Interviewer: A tyrosine sits in a loop at this site on the target, a DUF4189 domain-containing protein from Lysobacter. The target sequence is: MRRYRRRFFLFLLCASTQASGEGKCPEGYYQAPGPEQGVINCLPRSTSTDNTEPQDGGPRWASRWGAIAFDYGVSNVGLGIAVASSSKRRAKSAALADCRAKGGLDCRVNLIYDNQCAVVIAATGYSRAHGGATTEIAAQRGMELCKAEGFDNCQVYYKACSLPEQIQ

The starting design is a 65-residue minibinder: QKEKEAFEVFVKMGGFLESMGEEDKKTAKEFLKELEEKLKKGEITPEEAEKLQQEYKEEYRRKQQ

A model of the two together, with the target as the first chain:
């Protein structure tokens, strides 16, 4: 049996822990290190945690990208969105195209992400995109930051996931 | 319904606000709070609020020349 401090630590874990920003990926996925520090990377459980997975004919998975674009110009447009794109480049292009199709005059990608989820947190005079293992985790962090900036009407405006897709 | 449409007005300001200096952001946030209060009171419509926001952005850009 493990030490008492780990049981106490479940509440102190909320304060001092290991649970700082760590979360579980959506069902069927596990959280692996991202390509950069602090970046979430959700991988399918069937490809990496099973030491005995068959070598040939097994399932194959491909990364999927999403992107969120904002307009920085004088027009009033919503978000430019791409989800589940087959490449980083396609996600960027699609999000910019979506923003421009809505009338954006100065569209720029604000967030690009792969194998994880993303949200946009908004309030009066505030919009920020955040990634995370799930939309709930990304939203929790984003809401904390929005409230810390002093806004009283922070909301989750947009949420989506771009997780690996089985191609075989 | 009207609250959803009113909130959409403010989401559309997000990128533009990021392009502003911090002092100018403070002034813009004050303008947006005034707009929000007028929307809540029904003194302006979401369409009117969008026009006022666009005018604000255009004026800001003009002053930056």
């Amino acid at each position: 049996m493990r030490r008492y401090r780990r049981r106490f630590f479940l509440f102190l874990l909320c304060a001092s822990t290991q649970a700082s920003g760590e979360g579980k990926c959506p069902e069927g996925y596990y959280q692996a290190p991202g390509p950069e520090q602090g970046v979430i990377n959700c991988l399918p459980r069937s490809t990496s945690t099973d030491n005995t997975e068959p070598q040939d004919g097994g399932p194959r998975w491909a990364s999927r990208w999403g992107a969120i674009a904002f307009d920085y110009g004088v027009s009033n447009v919503g978000l430019g969105i791409a989800v589940a794109s087959s490449s980083k480049r396609r996600a960027k292009s699609a999000a910019l195209a979506d923003c421009r199709a809505k009338g954006g005059l100065d569209c720029r990608v604000n967030l690009i992400y792969d194998n994880q989820c993303a949200v946009v947190i908004a309030a009066t005079g505030y919009s920020r995109a955040h990634g995370g293992a799930t939309t709930e985790i990304a939203a929790q962090r984003g809401m904390e930051l929005c409230k810390a900036e002093g806004f009283d009407n922070c909301q989750v405006y947009y949420k989506a996931c771009s997780l690996p897709e089985q191609i075989q | 319904q009207k609250e959803k449409e009113a909130f959409e007005v403010f989401v559309k300001m997000g990128g533009f606000l990021e392009s502003m200096g911090e002092e100018d952001k403070k002034t813009a946030k004050e303008f947006l709070k005034e707009l929000e209060e007028k929307l809540k009171k029904g003194e302006i419509t979401p369409e009117e609020a969008e026009k006022l926001q666009q005018e604000y952005k255009e004026e800001y850009r003009r002053k930056q020349q």

How does it meet that tyrosine?

Designer: Every structure and outcome here is a computed prediction, untested by experiment. The tyrosine is the target's Y72, which hydrogen-bonds with binder residues E18 and R61. The binder's first helix also lies against target strands carrying A122 and Y157. Its second helix meets the target loop at T124, and its third meets the loop at V74 and N76. All substitutions are in the binder, and each candidate is compared with the parent sequence, the best design so far.

Interviewer: I'm tempted to drop L32K from the panel. Would that mean missing a better binder?

Designer: No, drop it; predicted binding declines sharply. L32, on the second helix, only grazes target T124 and G125, yet with lysine the binder has no reliable placement. Such light contact doesn't explain the loss. Perhaps leucine supports the binder's own fold in a way a charged side chain cannot.

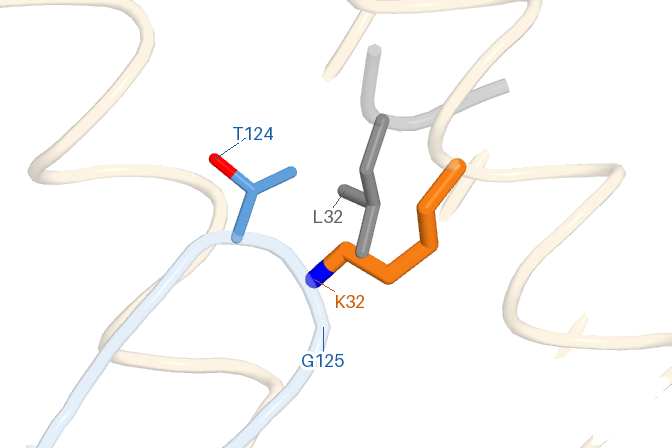
L32K near target T124 and G125, with the old side chain gray, the new one orange and target residues blue. Each close-up shows one of several predicted models, with close polar atoms joined by dashes; only those that persist from model to model count as bonds in the text.

Interviewer: Any binding benefit from L32T with K33H?

Designer: None. The pair is a predicted liability. Both new side chains rest against target T124, but the salt bridge from K33 to target D152 disappears. Losing that charge pair or the leucine could be responsible, and this candidate doesn't separate them.

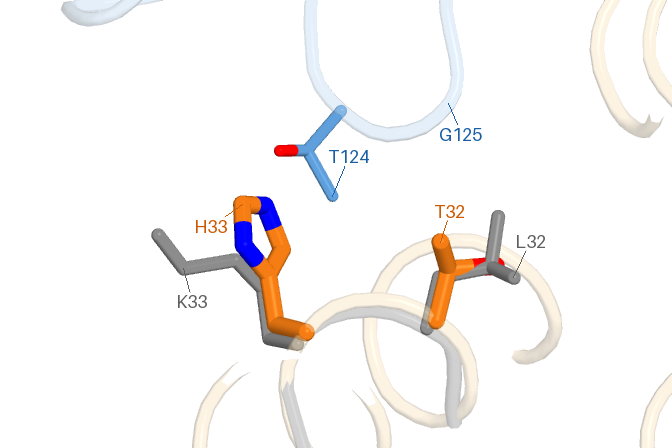
L32T and K33H beside target T124 and G125, with the old binder laid onto the new pose.

Interviewer: Would swapping the parent sequence for the E36H candidate improve our hit?

Designer: No, it's a predicted setback. E36, on the second helix, sits against target T124 and hydrogen-bonds to both T124 and N153. Histidine keeps only the bond to T124, so it probably links these target loops less well.

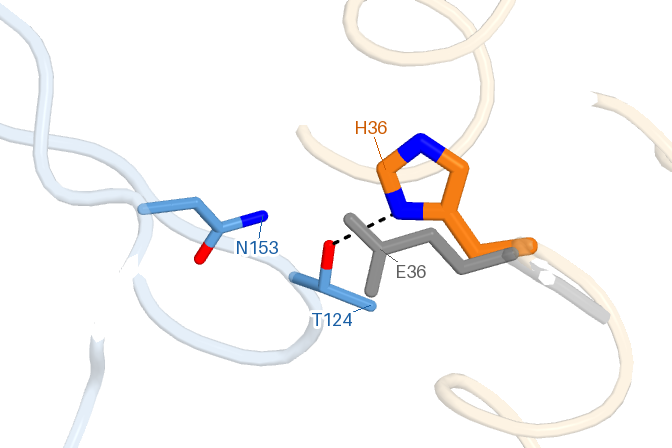
E36H with target T124 and N153.

Interviewer: Is complex formation favoured or disfavoured by E8D with L32Y?

Designer: Disfavoured, in the prediction. Tyrosine settles against target T124 and G125, but the shorter aspartate on the first helix loses E8's hydrogen bond to target Y157. Binder E18 also stops leaning on target Y72. Either substitution could carry the cost.

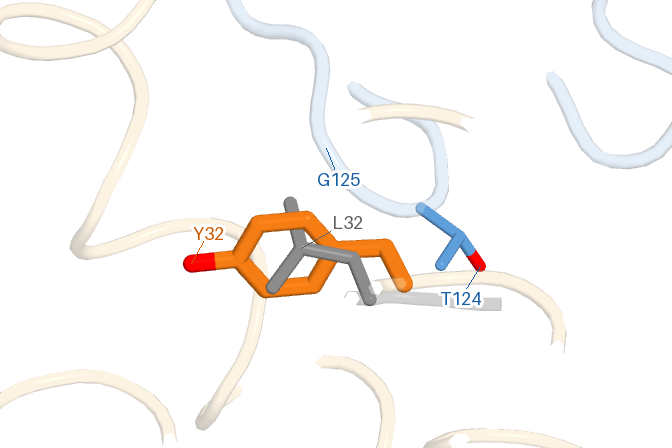
L32Y with target T124 and G125.

Interviewer: Which direction does binding move with V11L?

Designer: Downward, as modelled. V11, on the first helix, lies against target Y157. Leucine keeps that contact and reaches target L79 too, while binder E18 loses a hydrogen bond to target N110. The extra bulk may shift how the helix sits on the strands.

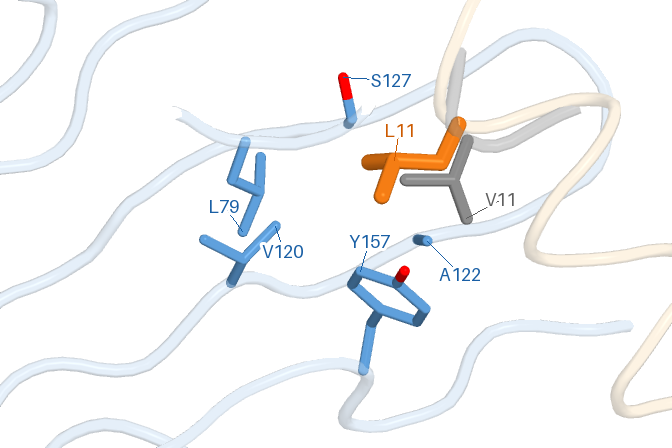
V11L among target L79, V120, A122, S127 and Y157.

Interviewer: What is the net effect of giving the parent sequence G14T and G15I?

Designer: A net gain in predicted binding, and both are carried forward. These first-helix glycines hardly reach the target. T14 now hydrogen-bonds to the backbone of target G125 and contacts G125 and Y126, while I15 nestles against target F70, Y72 and G78.

Binder E18 gives up its hydrogen bonds and L17 its contact with target G125, but filling empty space apparently outweighs that. Replacing flexible glycines may also steady the helix. Neither substitution can take the credit alone.

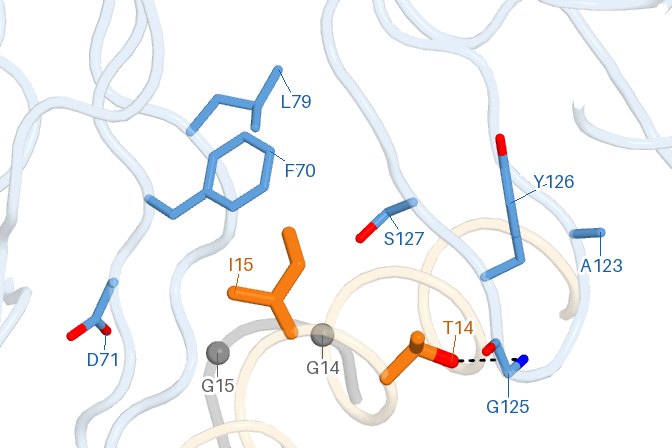
G14T and G15I near target F70, G125, Y126 and S127, with the old binder laid onto the new pose.

Interviewer: Suppose I drop E8D, now by itself, from the panel. Would I miss a better binder?

Designer: Yes, keep it; it's predicted to bind better and joins the parent sequence. Both glutamate and aspartate touch target Y157 and hydrogen-bond to it, so the contacts don't explain the gain. Aspartate lacks that bond in the earlier candidate with L32Y, which suggests its reach depends on the surrounding sequence.

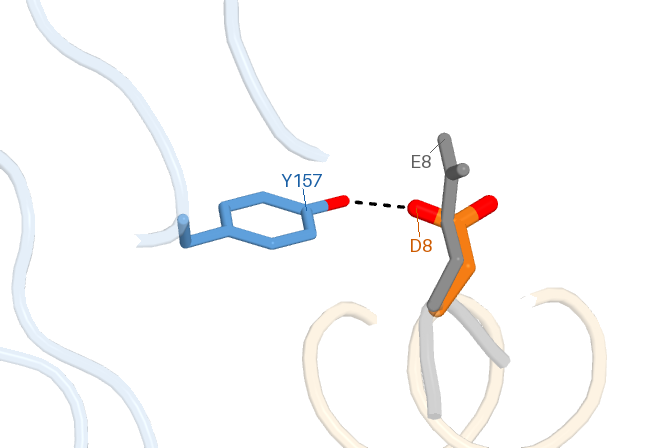
E8D beside target Y157.

Interviewer: Any binding benefit from F10L with E50Q?

Designer: No predicted benefit, no harm, so the parent sequence stays. On the first helix, leucine only brushes target T124, where F10 rests against it. On the third, glutamine loses E50's hydrogen bond to target N76. Those contacts look dispensable, although a new one between binder F7 and target Y157 may compensate.

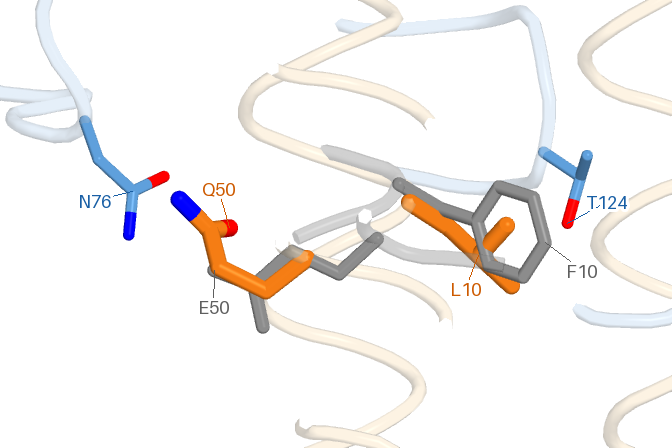
F10L and E50Q with target T124 and N76.

Interviewer: Would switching to the candidate with T14F and L32N improve our hit?

Designer: No, that's a large predicted setback. Phenylalanine lies against target A123 and T124 and has no hydroxyl to keep threonine's bond to the G125 backbone. N32 makes no lasting target contact, and binder E36 loses its bond to target N153. The ring may be too bulky here, but replacing L32 is also suspect.

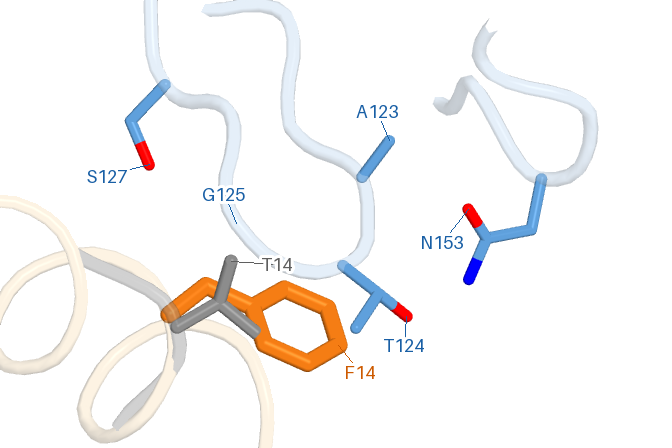
T14F near target A123, T124 and G125, with the old binder laid onto the new pose.

Interviewer: Does R61K favour or disfavour complex formation?

Designer: Neither; predicted formation is about the same, and R61 stays. This third-helix arginine touches target V74 and hydrogen-bonds to the backbone of Y72. Lysine retains only the V74 contact, suggesting that this particular bond adds little.

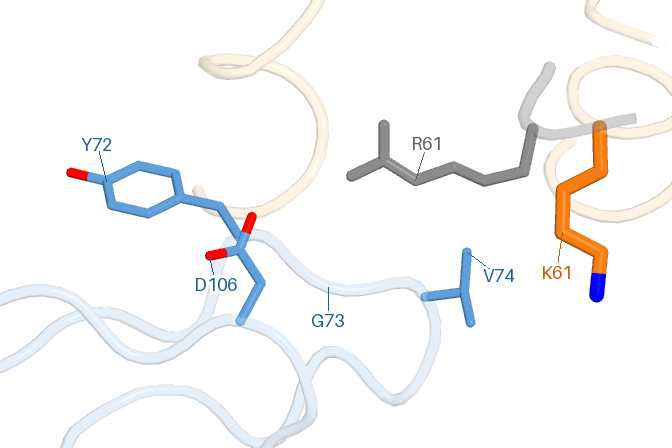
R61K with target Y72, G73, V74 and D106.

Interviewer: Which way does binding move with K12Q and K57R?

Designer: Steeply downward, in the prediction. K12, on the first helix, lies along target N76, V77 and G78 and bonds to the N76 backbone. Glutamine bonds instead to the backbone of target D71, S75 and G78, while binder I15 and F16 lose touch with target G78 and V74, respectively.

On the third helix, arginine preserves K57's contacts with target V74 and N76. I suspect the rearrangement around position 12, though the pairing leaves that unproven.

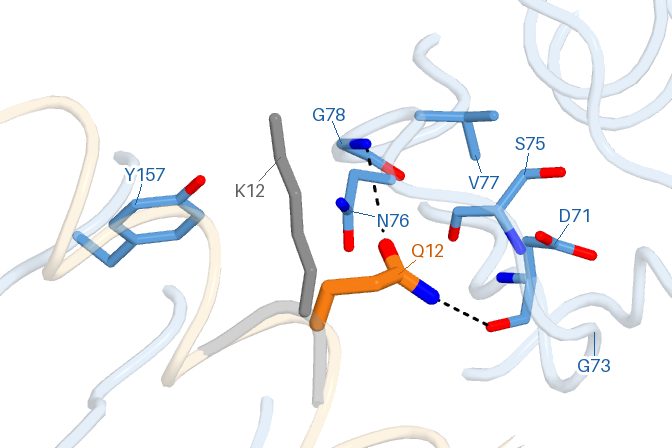
K12Q beside target D71, S75, N76, V77 and G78.

Interviewer: What is the net effect of E50Q alone?

Designer: No net effect on computed binding, so E50 stays. Its hydrogen bond to target N76 goes, as does the one from binder K57 to N76. That agrees with the earlier paired candidate and suggests these bonds contribute little.

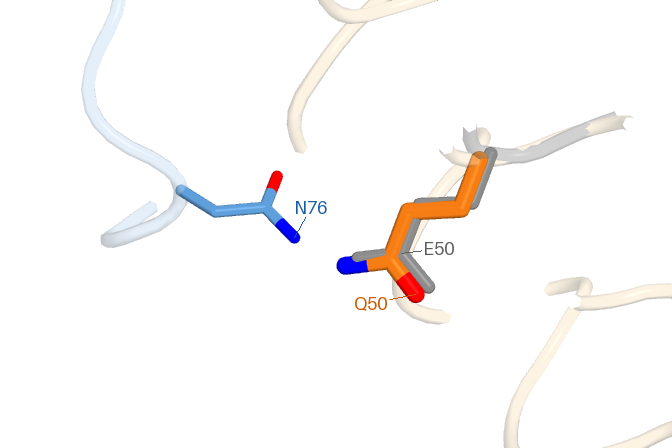
E50Q beside target N76.

Interviewer: If I leave Q54V off the panel, am I missing a better binder?

Designer: No, leave it off; expected binding falls a long way. Q54, on the third helix, hydrogen-bonds to the backbone of target V74. Valine's short, nonpolar side chain cannot, and binder K57 loses its bond to the same backbone. Together those bonds plausibly hold this helix against the loop.

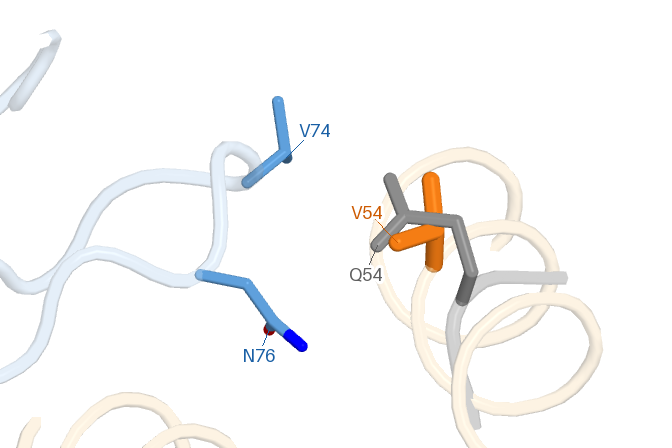
Q54V with target V74 and N76.

Interviewer: Any benefit from E36H in the current parent sequence?

Designer: No benefit and no harm predicted, so E36 remains. Histidine trades the hydrogen bonds to target T124 and N153 for one to D152, while touching both former partners. Binder K40 gains a salt bridge to D152, but binder E37 brings a like charge near that aspartate. These changes may balance, which could explain why the earlier penalty doesn't recur.

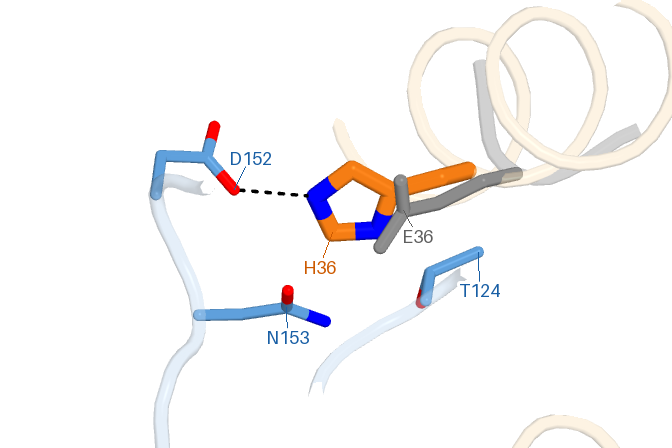
E36H with target T124, D152 and N153.

Interviewer: Would trading the parent sequence for the F7V and K12R candidate improve our hit?

Designer: No, it's a major setback as modelled. F7, on the first helix, covers target A122, A123 and Q155. Valine touches Q155 and Y157 but leaves both alanines. Arginine still lies along target N76 to G78, without lysine's backbone bond. Lost hydrophobic cover, the lost bond or both could be responsible.

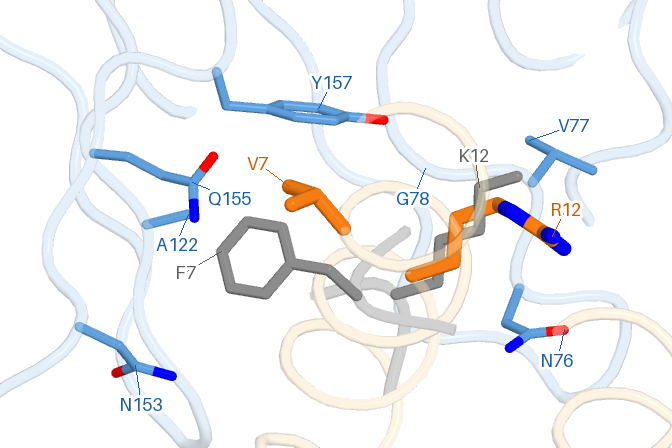
F7V and K12R near target N76, V77, G78, A122, Q155 and Y157.

Interviewer: Is complex formation favoured or disfavoured by S19L with K57F?

Designer: Strongly disfavoured, by prediction. Position 19, on the first helix, touches target Y72 as either serine or leucine. Phenylalanine at 57, however, finds no stable partner, giving up lysine's contact with target V74 and its bonds to N76 and the V74 backbone. That seems the likelier cause, although S19L isn't cleared.

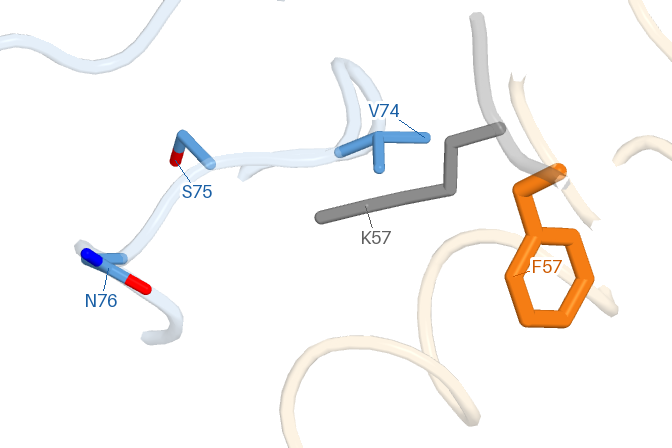
K57F with target V74, S75 and N76.

Interviewer: Which design comes out best overall?

Designer: The one carrying E8D, G14T and G15I. It is predicted to bind far better than the start, with a confidently modelled interface. Its sequence is: QKEKEAFDVFVKMTIFLESMGEEDKKTAKEFLKELEEKLKKGEITPEEAEKLQQEYKEEYRRKQQ

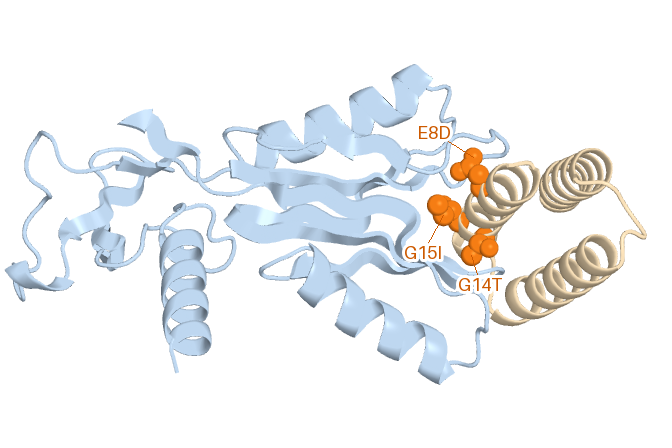
The final complex, with the target pale blue, the binder pale orange and the side chains from E8D, G14T and G15I as orange spheres.

Interviewer: So what does this target want from a binder?

Designer: The predictions favour a closely fitted first helix. Threonine at 14 and isoleucine at 15 work as a pair, offering a small hydrogen-bonding group to the target's G125 backbone and a hydrophobic surface to its F70 and Y72. Beside target Y157, valine does better than leucine at 11, and aspartate better than glutamate at 8 once that pair is present. They also favour keeping aromatic F7 over the target's alanines and K12 along its N76 loop, though that evidence comes from paired substitutions.

On the third helix, they favour long polar side chains that donate hydrogen bonds to the backbone of target V74: glutamine at 54 and, less certainly, lysine at 57. On the second, they favour retaining leucine at 32, since every candidate replacing it fares worse, and glutamate at 36, which histidine never beats. Positions 10, 50 and 61 tolerate the conservative changes seen here.

They argue against lysine at 32 and valine at 54, and more tentatively against bulky rings at 14 or 57. An added contact isn't enough by itself, so judge each side chain by what it displaces as well as what it touches.